The starting design is a nanobody modelled against strands and loops of a VOC family protein from Alphaproteobacteria. All structures and binding effects described here are computed; none are measured.

Target sequence: MRLAHISIKVDDLEAAGEFYENVLGFRDVRSGVNRDHYSRHMTDGNIDLALIKYQEGATSLDSQVGGDGPCIHHVGFEVDDLEKWKAQIEDLGLEIISEPGVIPIKFVAPGGHIAEVAPAHHFDLEPR

Starting nanobody: EVQLVESGGGVVQPGGSLRLSCAASGFPLSETPNYWYRQAAGIERELIASIASDGKKNYVDSVKGRFTISRDNSENTMYLQMNSLRAEDTGLYYCAADKDYDGYGYDDYDNVYWGQGTLVTVSS

This is the structural model for those sequences.
């Protein structure tokens, strides 16, 4: 298991992207539309940082995280046995908020923040 | 070869109806979530409807009550029934499906199959 991913919901993708690229030295991995949001995936060589912005009028559970404003949306982990981790999350009584049959499996962690688990190599750092 | 092919677009008057089809080959649509998107000129694609592998449906507010997504698993085809069409519904409509990985759909744009789009024009 490793922490592999941080997703940040932003109001201004261009300004946030310029900051991470030009000030912090992150490089682009990939970007595009994903369901009801646009994602820009960037990396420092260690972690997948996603800058995300939801489309106007989005109604998904994911789009409602953090209310109307920007936030650290969720953290993502790569795990070796996804079904075992799913069972542990359920045994702890944690709310799964991702759609059935979707990877990553996203849930409300103790303390109220959003986390997700995915198989090894899910958060690919190489450009496509 | 994996392929998604949209059809059913055209020109329609405000208040009219169209039914879009998305025929899939090379993989079963029912194993992952499927989507309809639309794209107006000069704007990013927007998700308008989804159907999960278990059949759960979701819509954006702007189409709720007017559009219906459905899937016929025996024909490997997804549909979008569009009623009460408005000028703002004009755009290029895309179907999409998550790629399958051990029975899971991936929440990542790189893991999505895309159709080529079908044009819907709502004009008075």
């Amino acid at each position: 298991m490793r922490l592999a991913h941080i997703s940040i919901k932003v109001d201004d993708l261009e300004a946030a992207g310029e900051f991470y690229e030009n000030v912090l030295g992150f490089r682009d991995v990939r970007s595009g539309v994903n369901r009801d949001h646009y994602s820009r995936h960037m990396t420092d060589g260690n972690i997948d940082l996603a800058l995300i912005k939801y489309q106007e009028g989005a109604t998904s559970l994911d789009s409602q995280v953090g209310g109307d404003g920007p936030c650290i949306h969720h953290v993502g982990f790569e795990v070796d046995d996804l079904e075992k981790w799913k069972a542990q999350i359920e045994d702890l009584g944690l709310e799964i908020i991702s759609e059935p049959g979707v990877i990553p499996i996203k849930f409300v962690a103790p303390g109220g923040h959003i986390a997700e688990v995915a198989p090894a190599h899910h958060f690919d750092l190489e450009p496509r | 070869e994996v392929q998604l092919v949209e059809s059913g677009g055209g020109v329609v008057q405000p208040g009219g109806s169209l039914r879009l089809s998305c025929a899939a080959s090379g993989f079963p649509l029912s194993e992952t979530p499927n989507y309809w998107y639309r794209q107006a000129a000069g704007i990013e694609r927007e998700l308008i409807a989804s159907i999960a592998s278990d059949g759960k449906k979701n819509y954006v507010d702007s189409v709720k009550g007017r559009f219906t997504i459905s899937r016929d698993n025996s024909e490997n085809t997804m549909y979008l029934q569009m009623n009460s069409l408005r000028a703002e519904d004009t755009g290029l409509y895309y179907c999409a499906a998550d790629k399958d990985y051990d029975g899971y759909g991936y929440d990542d744009y790189d893991n999505v199959y895309w159709g080529q789009g079908t044009l819907v024009t709502v004009s008075s």

Residues are numbered sequentially along each chain, not by an antibody scheme. In the binder's CDR1, P33 rests on target V102 and Y35 on target R35. Framework Y37 and L47 cover target V33, R35 and D36. In CDR2, D54 meets target P100, and the Y59 backbone hydrogen-bonds to target T59. CDR3 sets Y101 against target I103 and P119, Y106 against target I103 and H122, and Y109 against target R30 and H41.

Each variant modifies the parent sequence, meaning the best design so far.

Is the variant with G to L at position 105 predicted to be a stronger binder?

Result: Yes, it is predicted to be stronger and becomes the parent sequence. This CDR3 glycine has no steady contact, whereas leucine lies against target V102 and forms backbone-to-backbone hydrogen bonds with target G101 and I103. A less flexible residue may hold the loop in shape for this pairing.

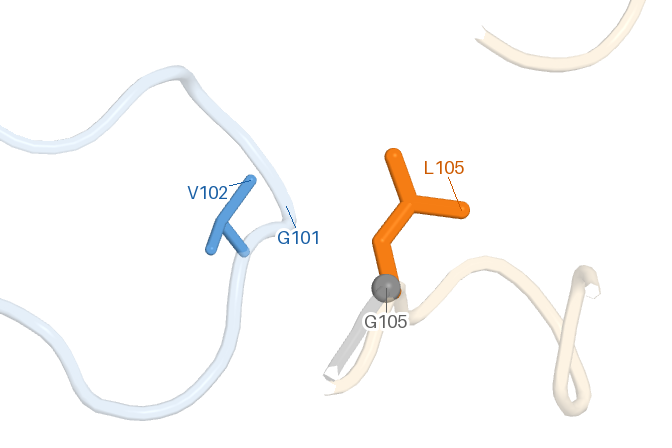
G to L at position 105, with the old residue gray, the new one orange, and target G101 and V102 blue. Here and below, any dashes link polar atoms that lie close in one sampled model; the description keeps to bonds found in a majority of the models.

Is the version with A to K at position 52, L to S at 105, D to G at 110 and N to D at 111 expected to bind better than the parent sequence?

Result: Yes, it is the better predicted binder, and all four replacements carry forward. In CDR2, K52 reaches target E99, which alanine does not, plausibly helped by opposite charges. S105 gives up leucine's contact with target V102 but keeps the backbone pairing. Binder position 110 only grazes the target before and after, and 111 has no steady contact. No single replacement can be credited.

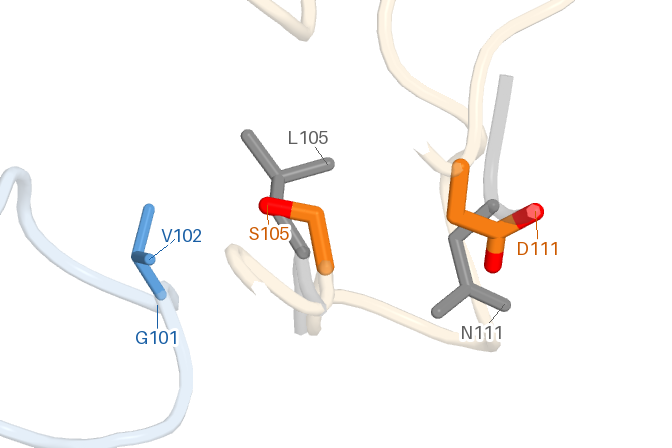
L to S at position 105 and N to D at 111, with target G101 and V102.

Does Y to F at position 109 leave predicted affinity unchanged?

Result: No, predicted affinity actually increases, and F109 joins the parent sequence. The ring keeps its contacts with target R30 and H41 and adds S31, G32 and N34. Without the hydroxyl, it probably fits more closely against these strands. Nearby, binder D108 gains a salt bridge to target R30.

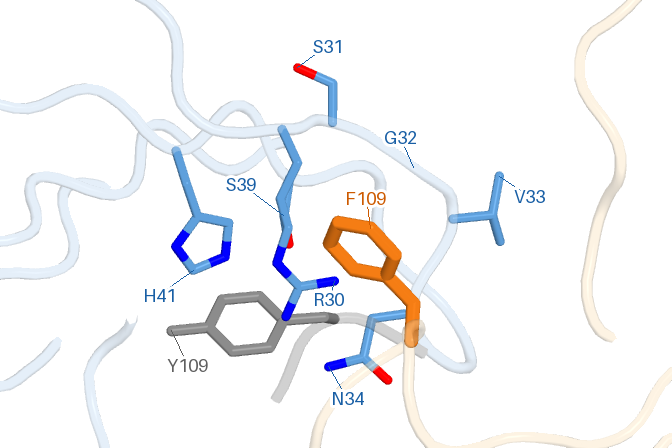
Y to F at position 109, with target R30, S31, G32, N34 and H41.

Is the variant with D to W at position 107 modelled as a stronger binder?

Result: No, it is modelled as weaker, so D107 stays. The aspartate hydrogen-bonds to target N34 and forms a salt bridge with target R35, despite lying near the target's acidic D62. Tryptophan keeps the backbone pairing with target I103 and leans on target R35 and V102, but this apparently cannot make up for the lost charge pair.

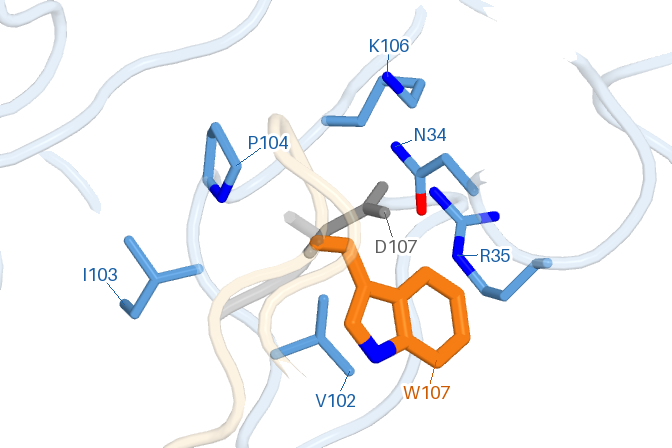
D to W at position 107, with target N34, R35, V102 and I103.

Is the version with N to H at position 58 a better predicted binder than the parent sequence?

Result: No, it is predicted to be far poorer and is dropped. In CDR2, N58 hydrogen-bonds to target T59, while histidine finds no steady partner. Its larger ring may be unable to match the small amide's geometry.

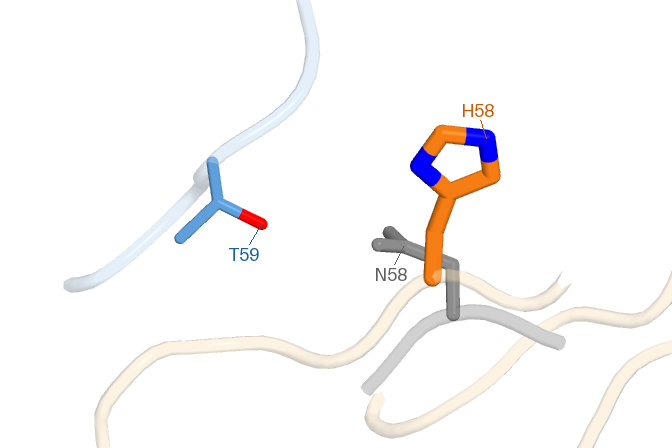
N to H at position 58, with target T59.

Does D to T at position 108 leave computed affinity intact?

Result: No, computed affinity drops sharply, and D108 is retained. The salt bridge to target R30 disappears, and threonine only brushes target R30, N34 and H122. A neutral hydroxyl seems a poor substitute for a carboxylate beside this arginine.

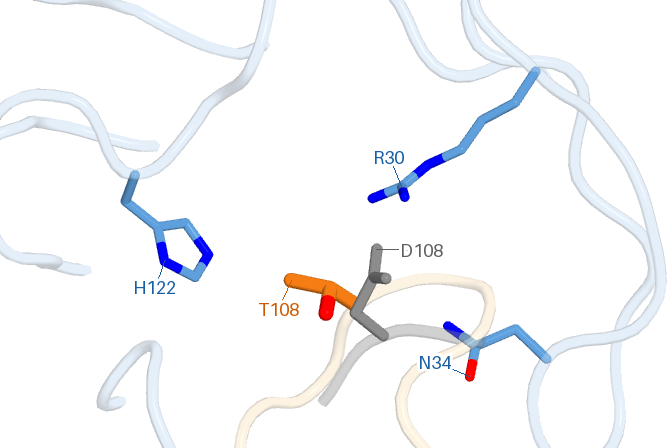
D to T at position 108, with target R30, N34 and H122.

Is the variant with G to A at position 103, Y to L at 106, D to I at 107 and D to N at 108 expected to bind more strongly?

Result: No, it is expected to be far weaker and is set aside. In the parent sequence, G103 grazes target G101, Y106 lies on target I103 and H122, and the aspartates pair with target R35 and R30. The variant cannot be placed reliably, so its contacts are unknown. Losing both charges may contribute, but the replacements cannot be separated.

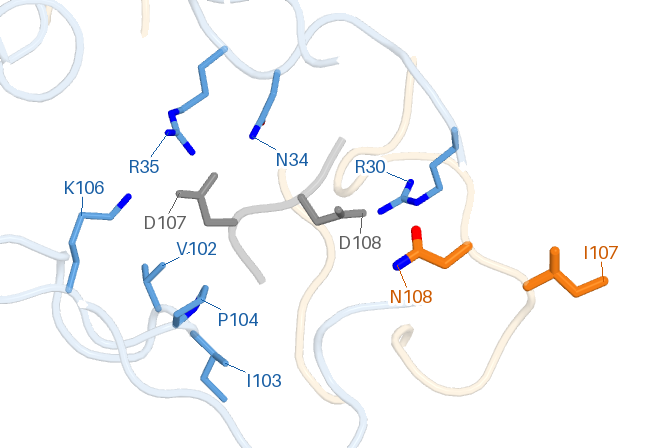
D to I at position 107 and D to N at 108, laid onto the parent sequence's pose, with target R30, N34 and R35.

Is the version with Y to D at position 106 predicted to bind better than the parent sequence?

Result: No, it is a much poorer predicted binder, so Y106 stays. The ring's contacts with target I103 and H122 give way to a backbone hydrogen bond with target R35. Binder D98 gains a salt bridge to that arginine, but those to target E99 and R30 vanish. Aspartate is probably too small and polar to cover the tyrosine's patch.

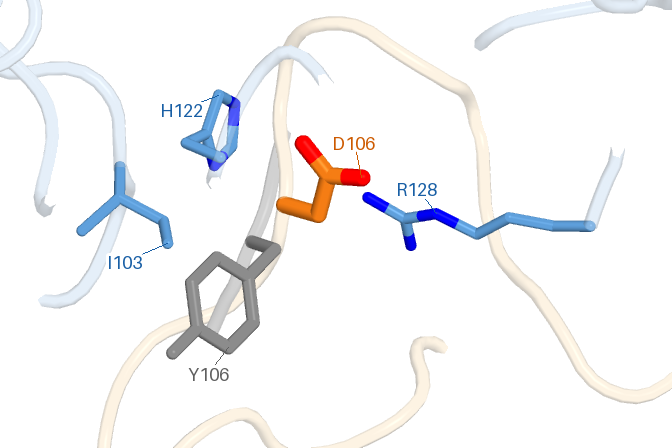
Y to D at position 106, with target I103, H122 and R128.

Does D to M at position 108 preserve predicted affinity?

Result: No, predicted affinity falls steeply, and the parent sequence stands. Methionine loses the salt bridge and only skims target R30, N34 and H122. A long nonpolar side chain fares much like the short polar threonine, suggesting that charge is what matters here.

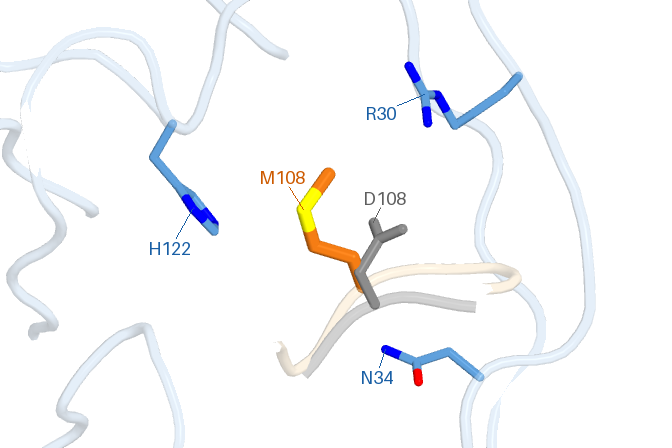
D to M at position 108, with target R30, N34 and H122.

Is the variant with D to N at position 107 computed to be a stronger binder?

Result: No, it is computed to be much weaker and is discarded. Asparagine keeps aspartate's size and its backbone pairing with target I103, but loses the salt bridge to target R35. Binder D108 also parts from target R30. Charge again looks important, though the contacts do not explain why tryptophan costs less.

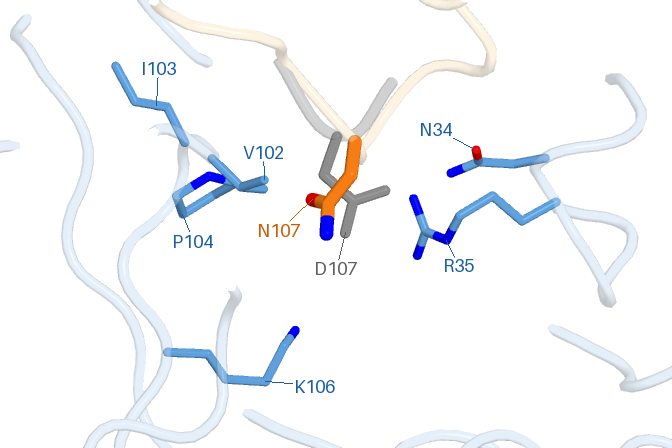
D to N at position 107, with target N34, R35, V102 and I103.

Is the version with N to Q at position 58, Y to N at 59, Y to H at 106 and F to Q at 109 a better modelled binder than the parent sequence?

Result: No, it is modelled as far poorer, and no replacement is kept. Binder positions 58 and 59 lose their hydrogen bonds to target T59, while H106 still covers target I103 and H122. Q109 stays on target R30 but trades the ring's other contacts for hydrogen bonds to target H122 and R128. The salt bridges to target R30 and R35 also go. The cost cannot be assigned to one replacement.

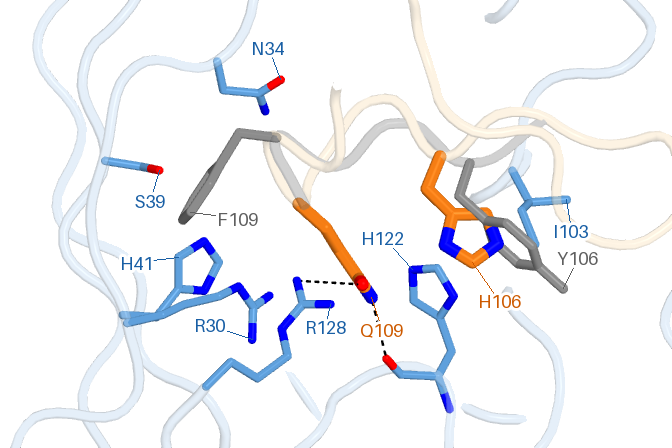
F to Q at position 109 and Y to H at 106, with target R30, H41, I103, H122 and R128.

Does S to G at position 105 leave expected affinity intact?

Result: No, expected affinity drops greatly, so S105 remains. Glycine keeps the backbone bonds to target G101 and I103, so its own contacts do not explain the loss. Salt bridges to target E99 and R30 disappear elsewhere, perhaps because a more flexible loop seats the binder less precisely.

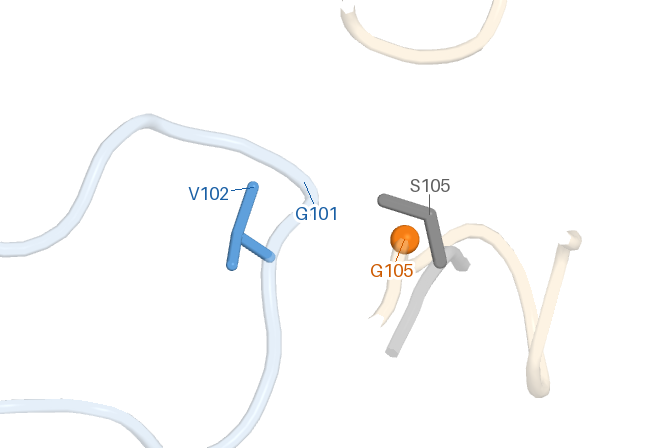
S to G at position 105, with target G101 and V102.

Is the variant with Y to D at position 35 predicted to be a stronger binder?

Result: No, it is predicted to be far weaker and is not kept. Binder Y35 rests against target R35, whereas the variant has no dependable modelled placement. This arginine may need an aromatic surface here more than another negative charge.

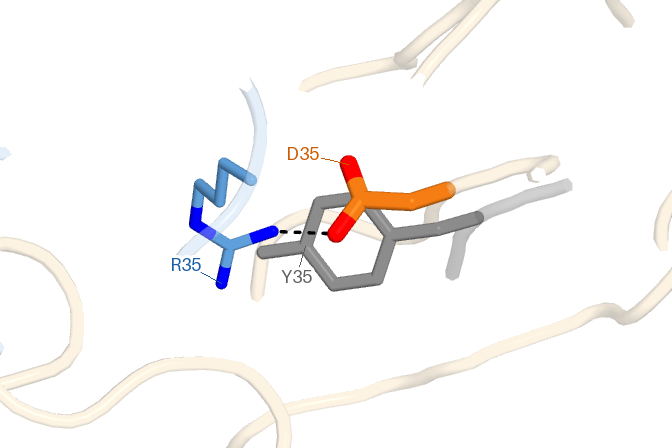
Y to D at binder position 35, with target R35.

Is the version with N to Q at position 58 expected to bind better than the parent sequence?

Result: No, it is expected to be poorer, and N58 stays. The hydrogen bond to target T59 is lost, as is binder D108's salt bridge to target R30. Glutamine offers the same amide one carbon farther out, so reach appears to matter.

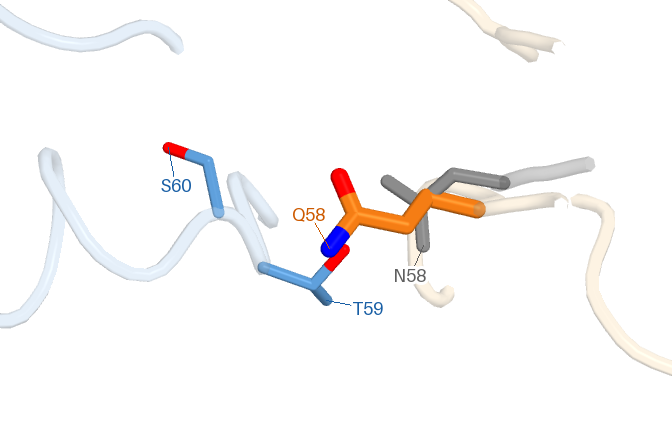
N to Q at position 58, with target T59 and S60.

Do L to I at position 29, E to N at 31, N to L at 34 and F to Y at 109 together leave predicted affinity intact?

Result: No, predicted affinity drops, and the parent sequence is unchanged. The three CDR1 positions have no steady target contact before or after. Y109 keeps target R30 and H41 and reaches target D124, but leaves target S31, G32 and N34. This fits the earlier preference for phenylalanine, although the CDR1 replacements may contribute.

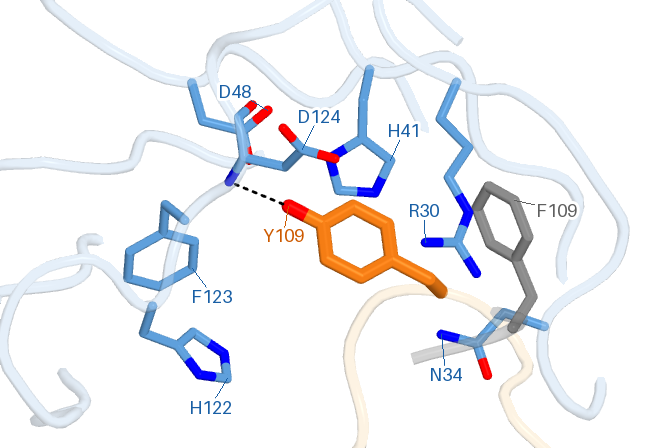
F to Y at position 109, with target R30, N34, H41 and D124.

The best design overall carries A to K at position 52, G to S at 105, Y to F at 109, D to G at 110 and N to D at 111. It is predicted to bind far better than the starting design, with moderate confidence in its modelled interface.

Final sequence: EVQLVESGGGVVQPGGSLRLSCAASGFPLSETPNYWYRQAAGIERELIASIKSDGKKNYVDSVKGRFTISRDNSENTMYLQMNSLRAEDTGLYYCAADKDYDGYSYDDFGDVYWGQGTLVTVSS

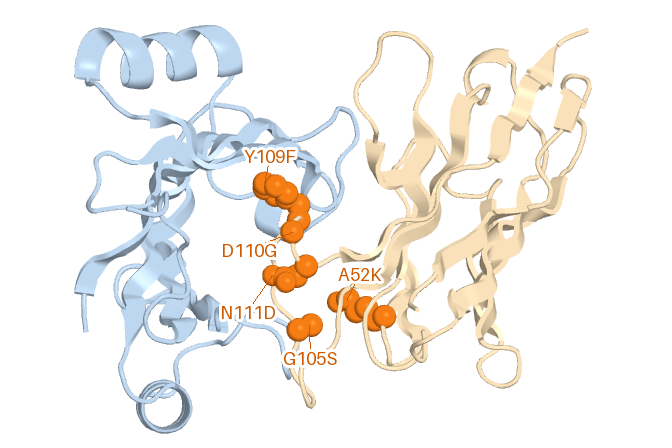
The final complex, with the target pale blue, the binder pale orange, and side chains that differ from the start as orange spheres.

The predictions favor an interface carried largely by binder positions 105 to 109. At 105, they prefer serine or leucine to glycine, with the backbone paired to target G101 and I103. They favor tyrosine at 106 over target I103 and H122, aspartates at 107 and 108 facing target R35 and R30 respectively, and phenylalanine at 109 against the strands around target G32 and H41.

Outside CDR3, they favor binder Y35 against target R35 and the short amide of N58 beside target T59. Binder K52 complements target E99, though its benefit is never isolated. The replacements to avoid are those that neutralize 107 or 108, put aspartate in place of the ring at 35 or 106, enlarge 58, restore the hydroxyl at 109, or return 105 to glycine.